# A minibinder for a RelE/ParE toxin from Ottowia

This site poses a problem of mixed chemistry. Leucine and phenylalanine side chains, which favor burial, lie among acidic, basic and polar groups that need either water or a suitable partner. The target is a RelE/ParE family toxin of a type II toxin-antitoxin system from an unclassified Ottowia, and the binder is a 67-residue minibinder. All structures here are modeled, so every effect on binding is a prediction.

Target sequence: MNSYRVSLAPEAQDDLERLFDFALDAGDEAFAHRVIDTLETAFQLLRTLPYSCRKAANGALGPLWRELVIPVGSTGYVALFRIVPPEHVQILALRHQRESDYR

Starting binder sequence: MLKLRPILRRYRARRAIRRNRRRIRNGEPSEGGLSIPELDAQEEALREEAEQAEREYDAQVAAERAQ

Computed backbone of the complex, before any changes:
């Protein structure tokens, strides 16, 4: 039975604050907290099924680098993470789904 | 279970401490008038809280693995 320890690297903690502040500016405090709660719920998948997520960079970084796509209404978030065998998942970055798609 | 709200709160608090140390270093008052010893105490309290949260999370993961 696999239960991975999930952690946020320092840069992912920076991203979490940035996403919270962006959500607060775009809506209100209730909306911003719902974003945090949505991310927290989505990260539960990483405790048990991290290999079910798509490979990052179309596999260019190997099989341990994955992305979790988290849809939220008309937008969404993407978490970049690395699987560290045997039982650790490290979240390395968080971003808006459209942040990198539109420049 | 990994809890994001306490992580975010502690992260923001640590950033505020770093900002206030920089303000004092530059000859400016800290936000709320905090002294260096008060900032040190805040930082230690955050460290202790984070360590306790990590221990609780590790225990939870260990219990889940034993099922």
């Amino acid at each position: 039975m696999n239960s991975y320890r999930v952690s946020l690297a320092p840069e992912a903690q920076d991203d979490l604050e940035r996403l919270f502040d962006f959500a607060l500016d775009a809506g209100d405090e209730a909306f911003a907290h719902r974003v945090i709660d949505t991310l927290e719920t989505a990260f539960q998948l990483l405790r048990t099924l991290p290999y079910s997520c798509r490979k990052a960079a179309n596999g260019a970084l190997g099989p341990l680098w994955r992305e979790l796509v988290i849809p939220v209404g008309s937008t969404g978030y993407v978490a970049l993470f690395r699987i560290v065998p045997p039982e650790h998942v490290q979240i390395l970055a968080l971003r808006h789904q459209r942040e990198s798609d539109y420049r | 279970m990994l809890k994001l709200r306490p992580i975010l709160r502690r992260y923001r608090a640590r950033r505020a401490i770093r900002r206030n140390r920089r303000r004092i270093r530059n000859g400016e008052p800290s936000e709320g008038g905090l002294s260096i010893p008060e900032l040190d105490a805040q930082e230690e309290a955050l460290r202790e809280e984070a360590e306790q949260a990590e221990r609780e999370y590790d225990a939870q993961v260990a219990a889940e693995r034993a099922q």

In the starting model, binder helix 1 lies against the target's helices, while helix 2 meets its N-terminal segment and nearby charged residues. Each candidate makes one or two swaps in the incumbent, the best design so far, and is compared with it.

## Helix 1 and the leading loop

The first candidate is R15Y. Binder Arg15, in helix 1, rests against target Glu17 and forms a salt bridge with it. The swap is predicted to destabilize the complex, and the starting design remains the incumbent. The variant has no reliable pose, but a plausible cost is the lost positive charge, which a neutral tyrosine cannot supply to the carboxylate.

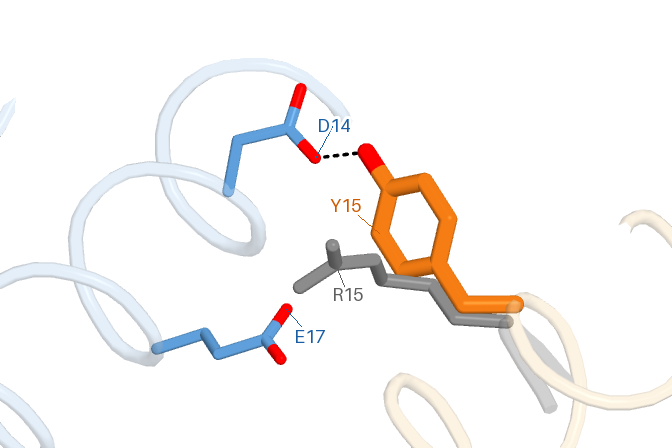
R15Y near target Asp14 and Glu17, with the old side chain in gray, the new one in orange and target residues in blue. Dashes in these pictures mark polar contacts in a single prediction; the text follows the consensus of the predictions, so the two can differ.

K3P and R5V come together. Binder Lys3, in the leading loop, only grazes target Glu40, while binder Arg5 lies against target His33 and pairs with Asp37. The variant is predicted to bind far less tightly than the incumbent and is set aside. Its placement is uncertain. Proline may constrain the approach to helix 1, or valine may be too short to reach His33; this pair cannot separate the two effects.

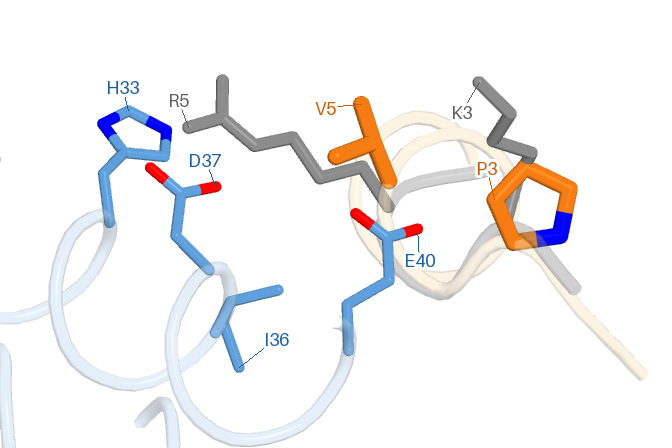
R5V and K3P with target His33, Ile36, Asp37 and Glu40.

The next candidate combines K3R, at the same lightly engaged loop position, with L8K. Binder Leu8 sits among target Leu16, Glu17, Phe20 and Ile36. Carrying both swaps, the modeled complex appears far less stable, and neither is kept. No dependable pose emerges. K3R preserves charge, so suspicion falls on putting a long, charged lysine into a mostly nonpolar patch, although that swap is not tested alone.

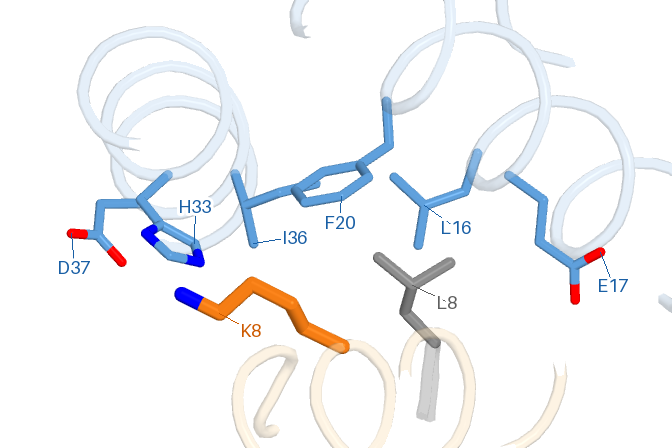
L8K with target Leu16, Glu17, Phe20, His33, Ile36 and Asp37.

L2Q is paired with R12I. Binder Leu2 covers target Val6, and binder Arg12 lies along target Glu17 and Phe20, forming salt bridges to Glu17 and Asp21. Following these swaps, the binder is expected to hold the target far less tightly, so the incumbent stands. The model cannot place it with confidence. One swap makes a nonpolar contact polar and the other removes a charge facing acids, and either could be costly.

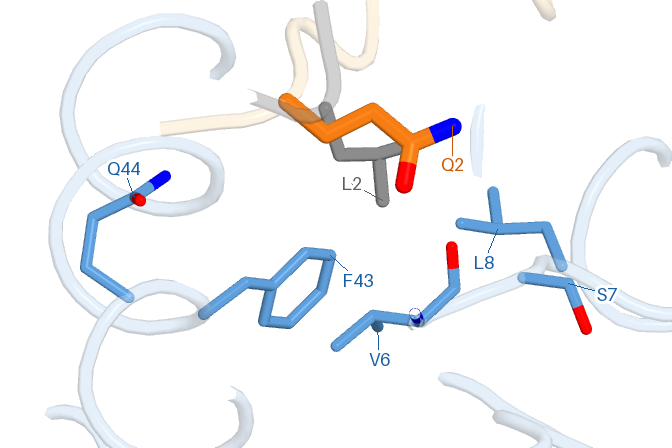
L2Q laid onto the earlier design's pose, with target Val6, Ser7, Leu8, Phe43 and Gln44.

L8F accompanies R15Y, changing the binder leucine beside target Leu16 and Phe20 and the arginine paired with target Glu17. This binder is impaired in predicted binding and is dropped. Its pose is unresolved. Since R15Y alone already gives a loss, the result says little about the phenylalanine beyond its failure to rescue that swap.

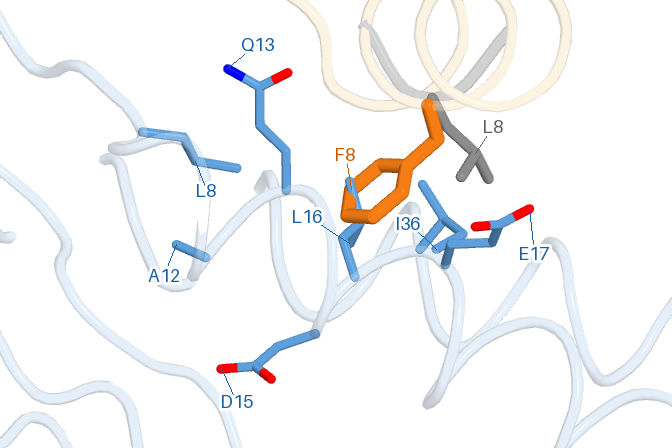
L8F laid onto the earlier design's pose, with target residues including Gln13, Leu16, Glu17 and Ile36.

## Around target Phe20

R5Y replaces the binder arginine that touches target His33 and pairs with Asp37. The swap is predicted to stabilize the complex, and this candidate becomes the incumbent. Tyr5 keeps the His33 contact and adds target Phe20, while the Asp37 salt bridge disappears. Elsewhere, binder Leu8 loses touch with target Ile36, and binder Arg15 stops packing against Glu17 but keeps its salt bridge. An aromatic ring between two target rings probably offers more than the former ion pair did.

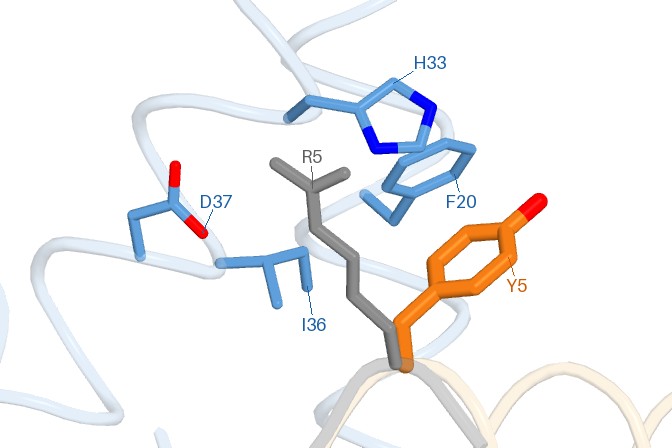
R5Y with target Phe20, His33, Ile36 and Asp37.

With Tyr5 in place, L8M alters the binder leucine that now touches target Leu16, Glu17 and Phe20. The variant is computed to bind far less tightly than the incumbent and is not retained. There is no trustworthy pose to explain so large an effect from a conservative swap. Perhaps the patch favors a compact, branched side chain over a longer, flexible one.

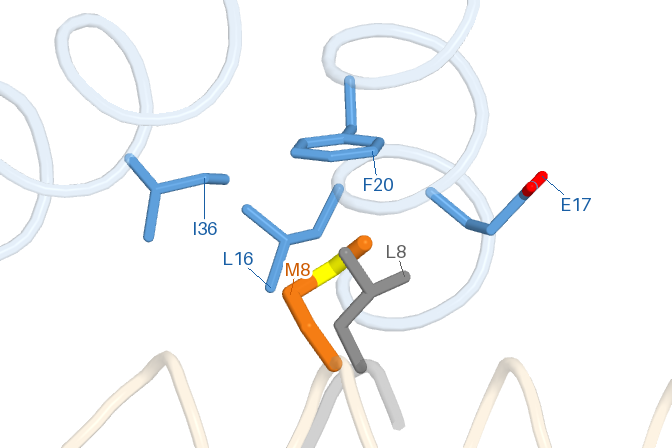
L8M with target Leu16, Glu17, Phe20 and Ile36.

## The end of helix 2 and the polar rim

E64Y changes a helix 2 glutamate that hydrogen-bonds to target Ser3 and forms a salt bridge with Arg47. With tyrosine here, the modeled complex appears far less stable, and Glu64 stays. The variant finds no convincing pose. A bulky neutral ring presumably makes a poor substitute for a carboxylate facing an arginine.

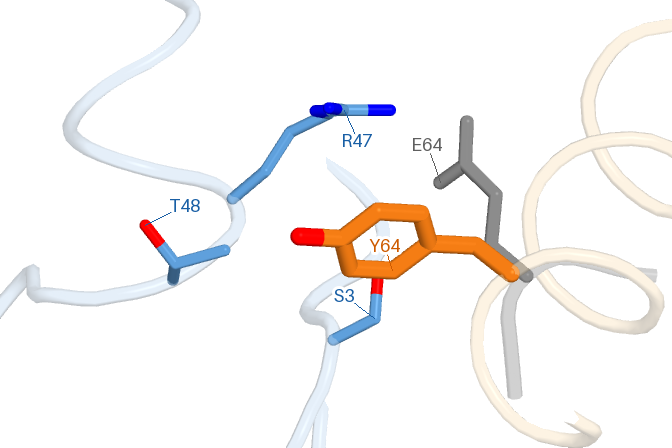
E64Y with target Ser3, Arg47 and Thr48.

I7S acts on helix 1, where binder Ile7 leans on target Gln13. Following the swap, the binder is expected to bind far less tightly, leaving the incumbent unchanged. No new contacts can be read with confidence. Serine offers little nonpolar surface and favors helices less than isoleucine, so both packing and the start of the helix may suffer.

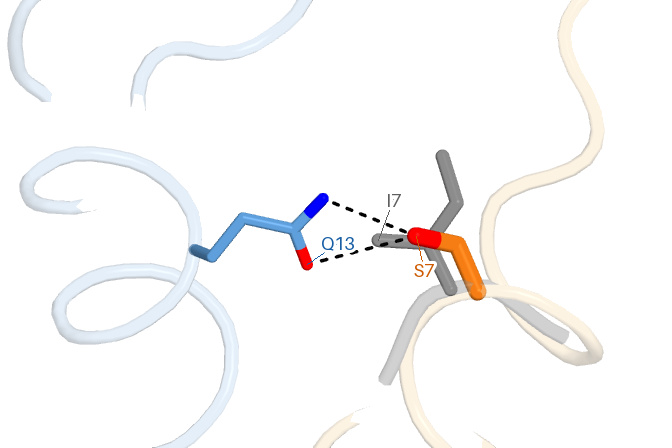
I7S beside target Gln13.

R65V replaces a helix 2 arginine that lies against target Glu87, pairs with its charge, and hydrogen-bonds to the backbone of Ser3 and Glu87. The binder is greatly impaired in predicted binding, and the swap is discarded. Its position on the target is uncertain, but valine has neither the reach nor the donor groups to maintain this network, which likely explains the loss.

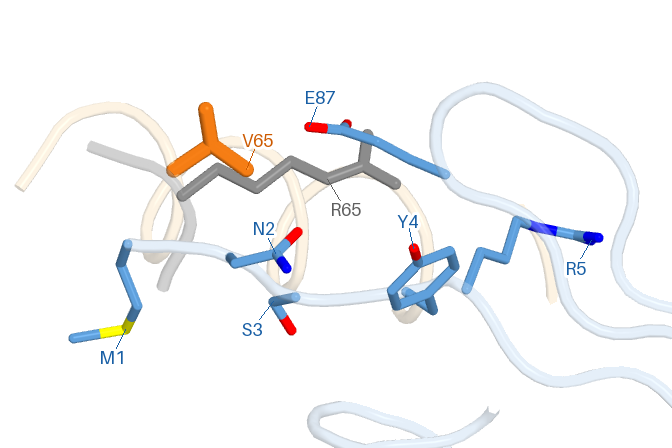
R65V with target Met1, Asn2, Ser3, Tyr4, Arg5 and Glu87.

Y11E changes the binder tyrosine that lies across target Gln13, Asp14 and Glu17 and hydrogen-bonds to Asp14. The swap leaves the predicted stability about unchanged, and the incumbent is kept. Glu11 still touches Gln13 and Glu17, but brings its charge close to Asp14 and Glu17, and binder Arg12 loses its Glu17 salt bridge. Meanwhile, binder Tyr5 gains a hydrogen bond to target Asp37, Ile7 reaches target Leu16, and binder Leu8 regains target Ile36. These gains may offset the repulsion, and the original Asp14 hydrogen bond seems dispensable.

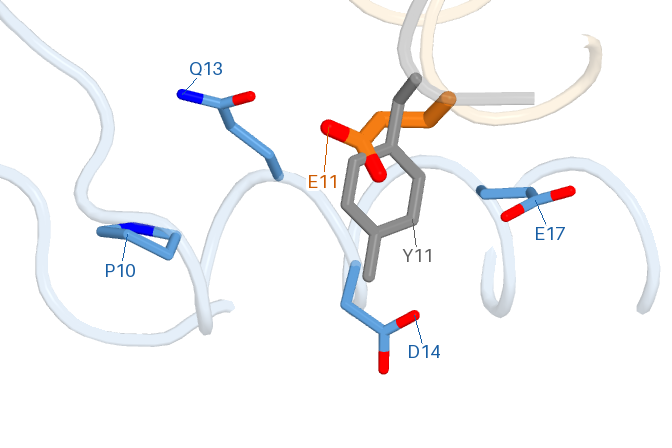
Y11E with target Pro10, Gln13, Asp14 and Glu17.

## The nonpolar pocket and its surroundings

L4F is combined with E54Q. Binder Leu4 nests among target Leu8, Leu16, Leu39, Glu40 and Phe43, with a backbone hydrogen bond to Glu40. Binder Glu54, in helix 2, pairs with target Arg5. The variant is predicted to bind far less tightly than the incumbent and is not carried forward. Without a firm pose, crowding in the pocket and loss of the salt bridge both remain possible causes.

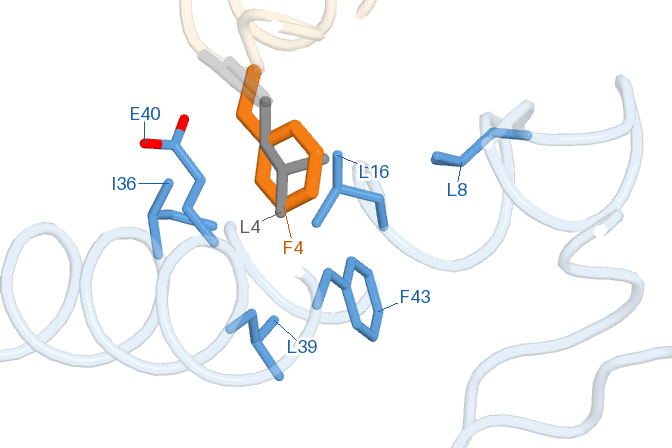
L4F with target Leu8, Leu16, Ile36, Leu39, Glu40 and Phe43.

R14Q changes a helix 1 arginine that only brushes target Gln13. Carrying this swap, the modeled complex appears far less stable, so Arg14 remains. The variant lacks a reliable pose, and the slight original contact does not explain the result. Longer-range attraction to the acidic surface, or a role in the binder's own fold, is conceivable.

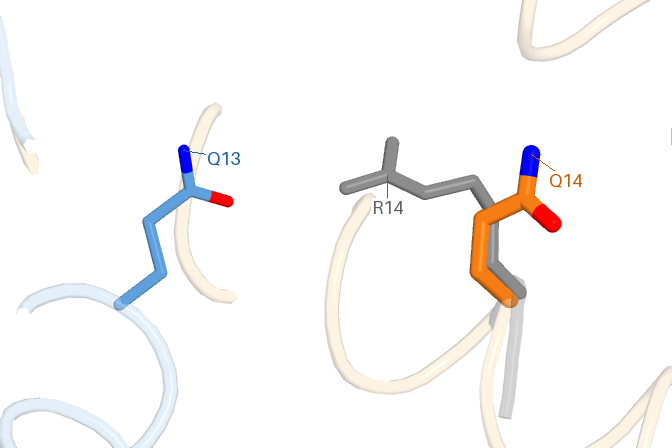
R14Q beside target Gln13.

L2Q is now tried alone, replacing the binder leucine on target Val6. The binder is expected to hold the target far less tightly, and the incumbent stands. Although the model cannot settle on a placement, the swap is evidently damaging without R12I. A polar amide probably covers this nonpolar spot poorly.

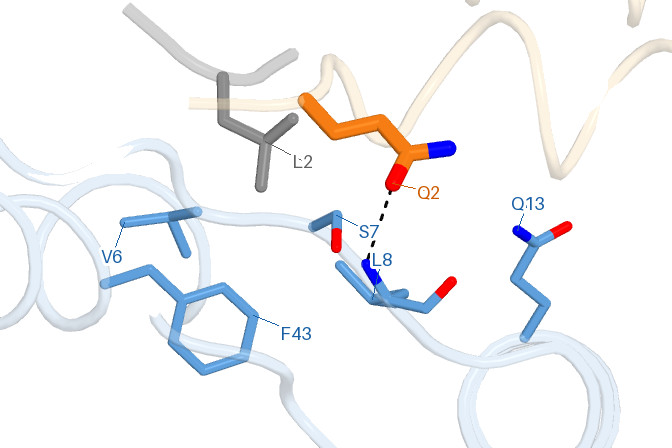
L2Q with target Val6, Ser7, Leu8, Gln13 and Phe43.

E64D shortens the binder glutamate that engages target Ser3 and Arg47. Predicted binding is essentially unchanged, and the swap is not adopted. Asp64 keeps the Arg47 salt bridge but loses the Ser3 hydrogen bond. Together with E64Y, this suggests that the negative charge matters more than the exact reach.

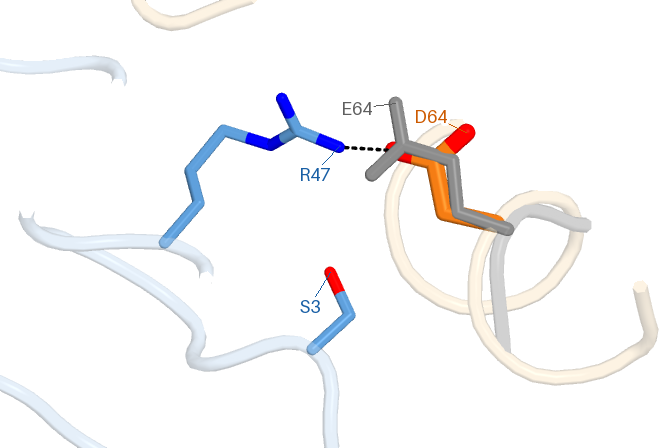
E64D with target Ser3 and Arg47.

L4Y replaces the binder leucine enclosed by target Leu8, Leu16, Leu39, Glu40 and Phe43. The swap is predicted to destabilize the complex severely, and Leu4 stays. No credible pose results. As may also be true of phenylalanine, the ring is probably too large for the pocket, and tyrosine adds a hydroxyl that is costly to bury.

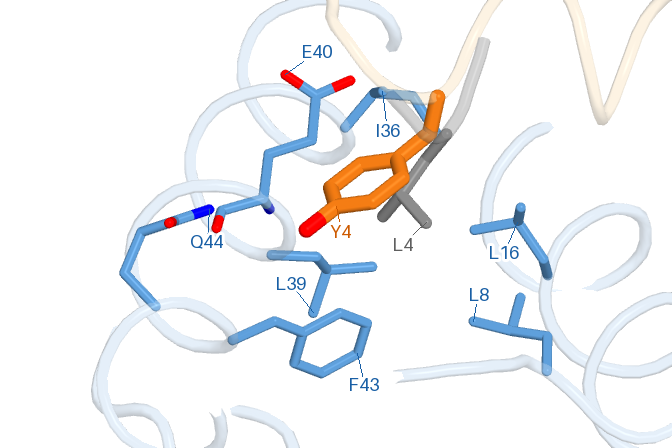
L4Y laid onto the earlier design's pose, with target residues including Leu8, Leu16, Leu39, Glu40 and Phe43.

R15E and R65H change two binder arginines, the first paired with target Glu17 and the second with Glu87 and nearby backbone. The variant is computed to bind far less tightly than the incumbent, and both swaps are dropped. Its pose is indeterminate. Glutamate would face a like charge, and histidine is shorter and mostly neutral. Both concerns agree with the earlier single swaps at these positions, though their shares here are unknown.

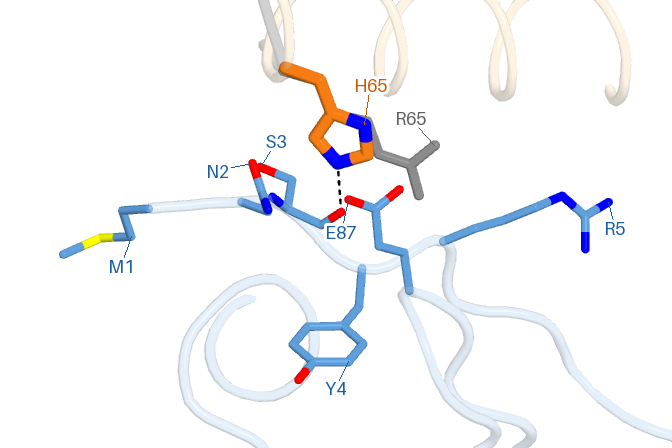
R65H with target Met1, Asn2, Ser3, Tyr4, Arg5 and Glu87.

L8V comes with Y11L. Binder Leu8 touches target Leu16, Glu17 and Phe20, while binder Tyr11 covers target Gln13, Asp14 and Glu17 and hydrogen-bonds to Asp14. Carrying both, the modeled complex appears far more stable, and this candidate becomes the incumbent. Val8 retains Leu16 and Phe20, and Leu11 retains Gln13 and Glu17 while giving up Asp14. Binder Arg15 gains a salt bridge to target Asp21, as Arg12 loses the one to Glu17. Smaller side chains may let the helix seat more comfortably, but neither swap can be credited separately.

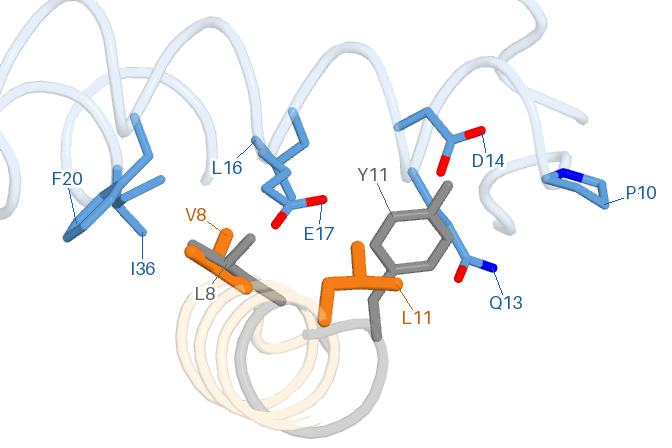
Y11L and L8V with target residues including Gln13, Asp14, Leu16, Glu17 and Phe20.

On this background, L2V shortens the binder leucine that covers target Val6. The binder is expected to bind less tightly, so Leu2 is retained. Val2 makes only glancing contact with target Val6 and Glu40. Taken with L2Q, this suggests that the position needs reach as well as nonpolar character.

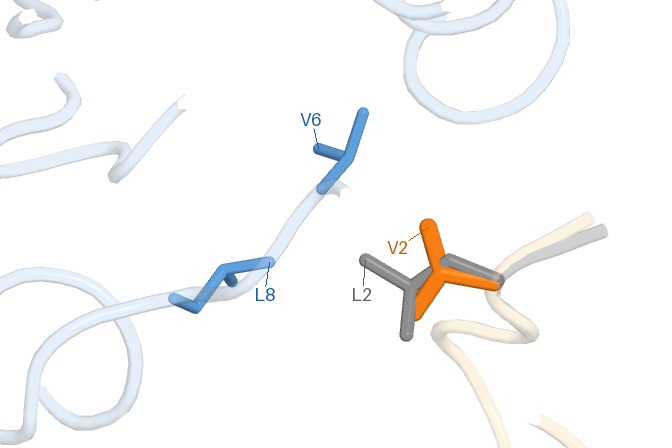
L2V with target Val6 and Leu8.

## What this target asks of a binder

The best design overall carries R5Y, L8V and Y11L. It has a confidently modeled interface and is predicted to bind far better than the starting design.

Final binder sequence: MLKLYPIVRRLRARRAIRRNRRRIRNGEPSEGGLSIPELDAQEEALREEAEQAEREYDAQVAAERAQ

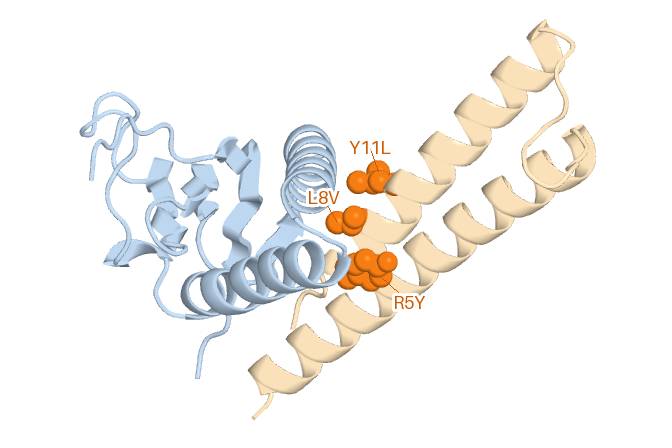
The final complex, with the target in pale blue, the binder in pale orange and side chains that differ from the start as orange spheres.

The predictions favor a closely fitted nonpolar center. Binder Leu4 fills the pocket lined by target Leu8, Leu16, Leu39 and Phe43, with Leu2 on target Val6 and Ile7 on target Gln13. An aromatic ring at binder position 5 suits target Phe20 and His33. Compact aliphatic residues at binder positions 8 and 11 are favored as a pair.

Around that center, the models favor complementary charges: binder Arg12 and Arg15 facing target Glu17 and Asp21, an acid at position 64 facing target Arg47, and Arg65 reaching target Glu87 and nearby backbone. Binder Glu54, Tyr57, Asp58 and Val61 surround target Arg5, although none is tested alone.

The predictions argue against aromatic rings at binder position 4, long side chains at 8, polar or shortened ones at 2 and 7, and removing the charge at 15, 64 or 65. They also favor keeping binder Arg14, whose contribution the visible contacts do not explain.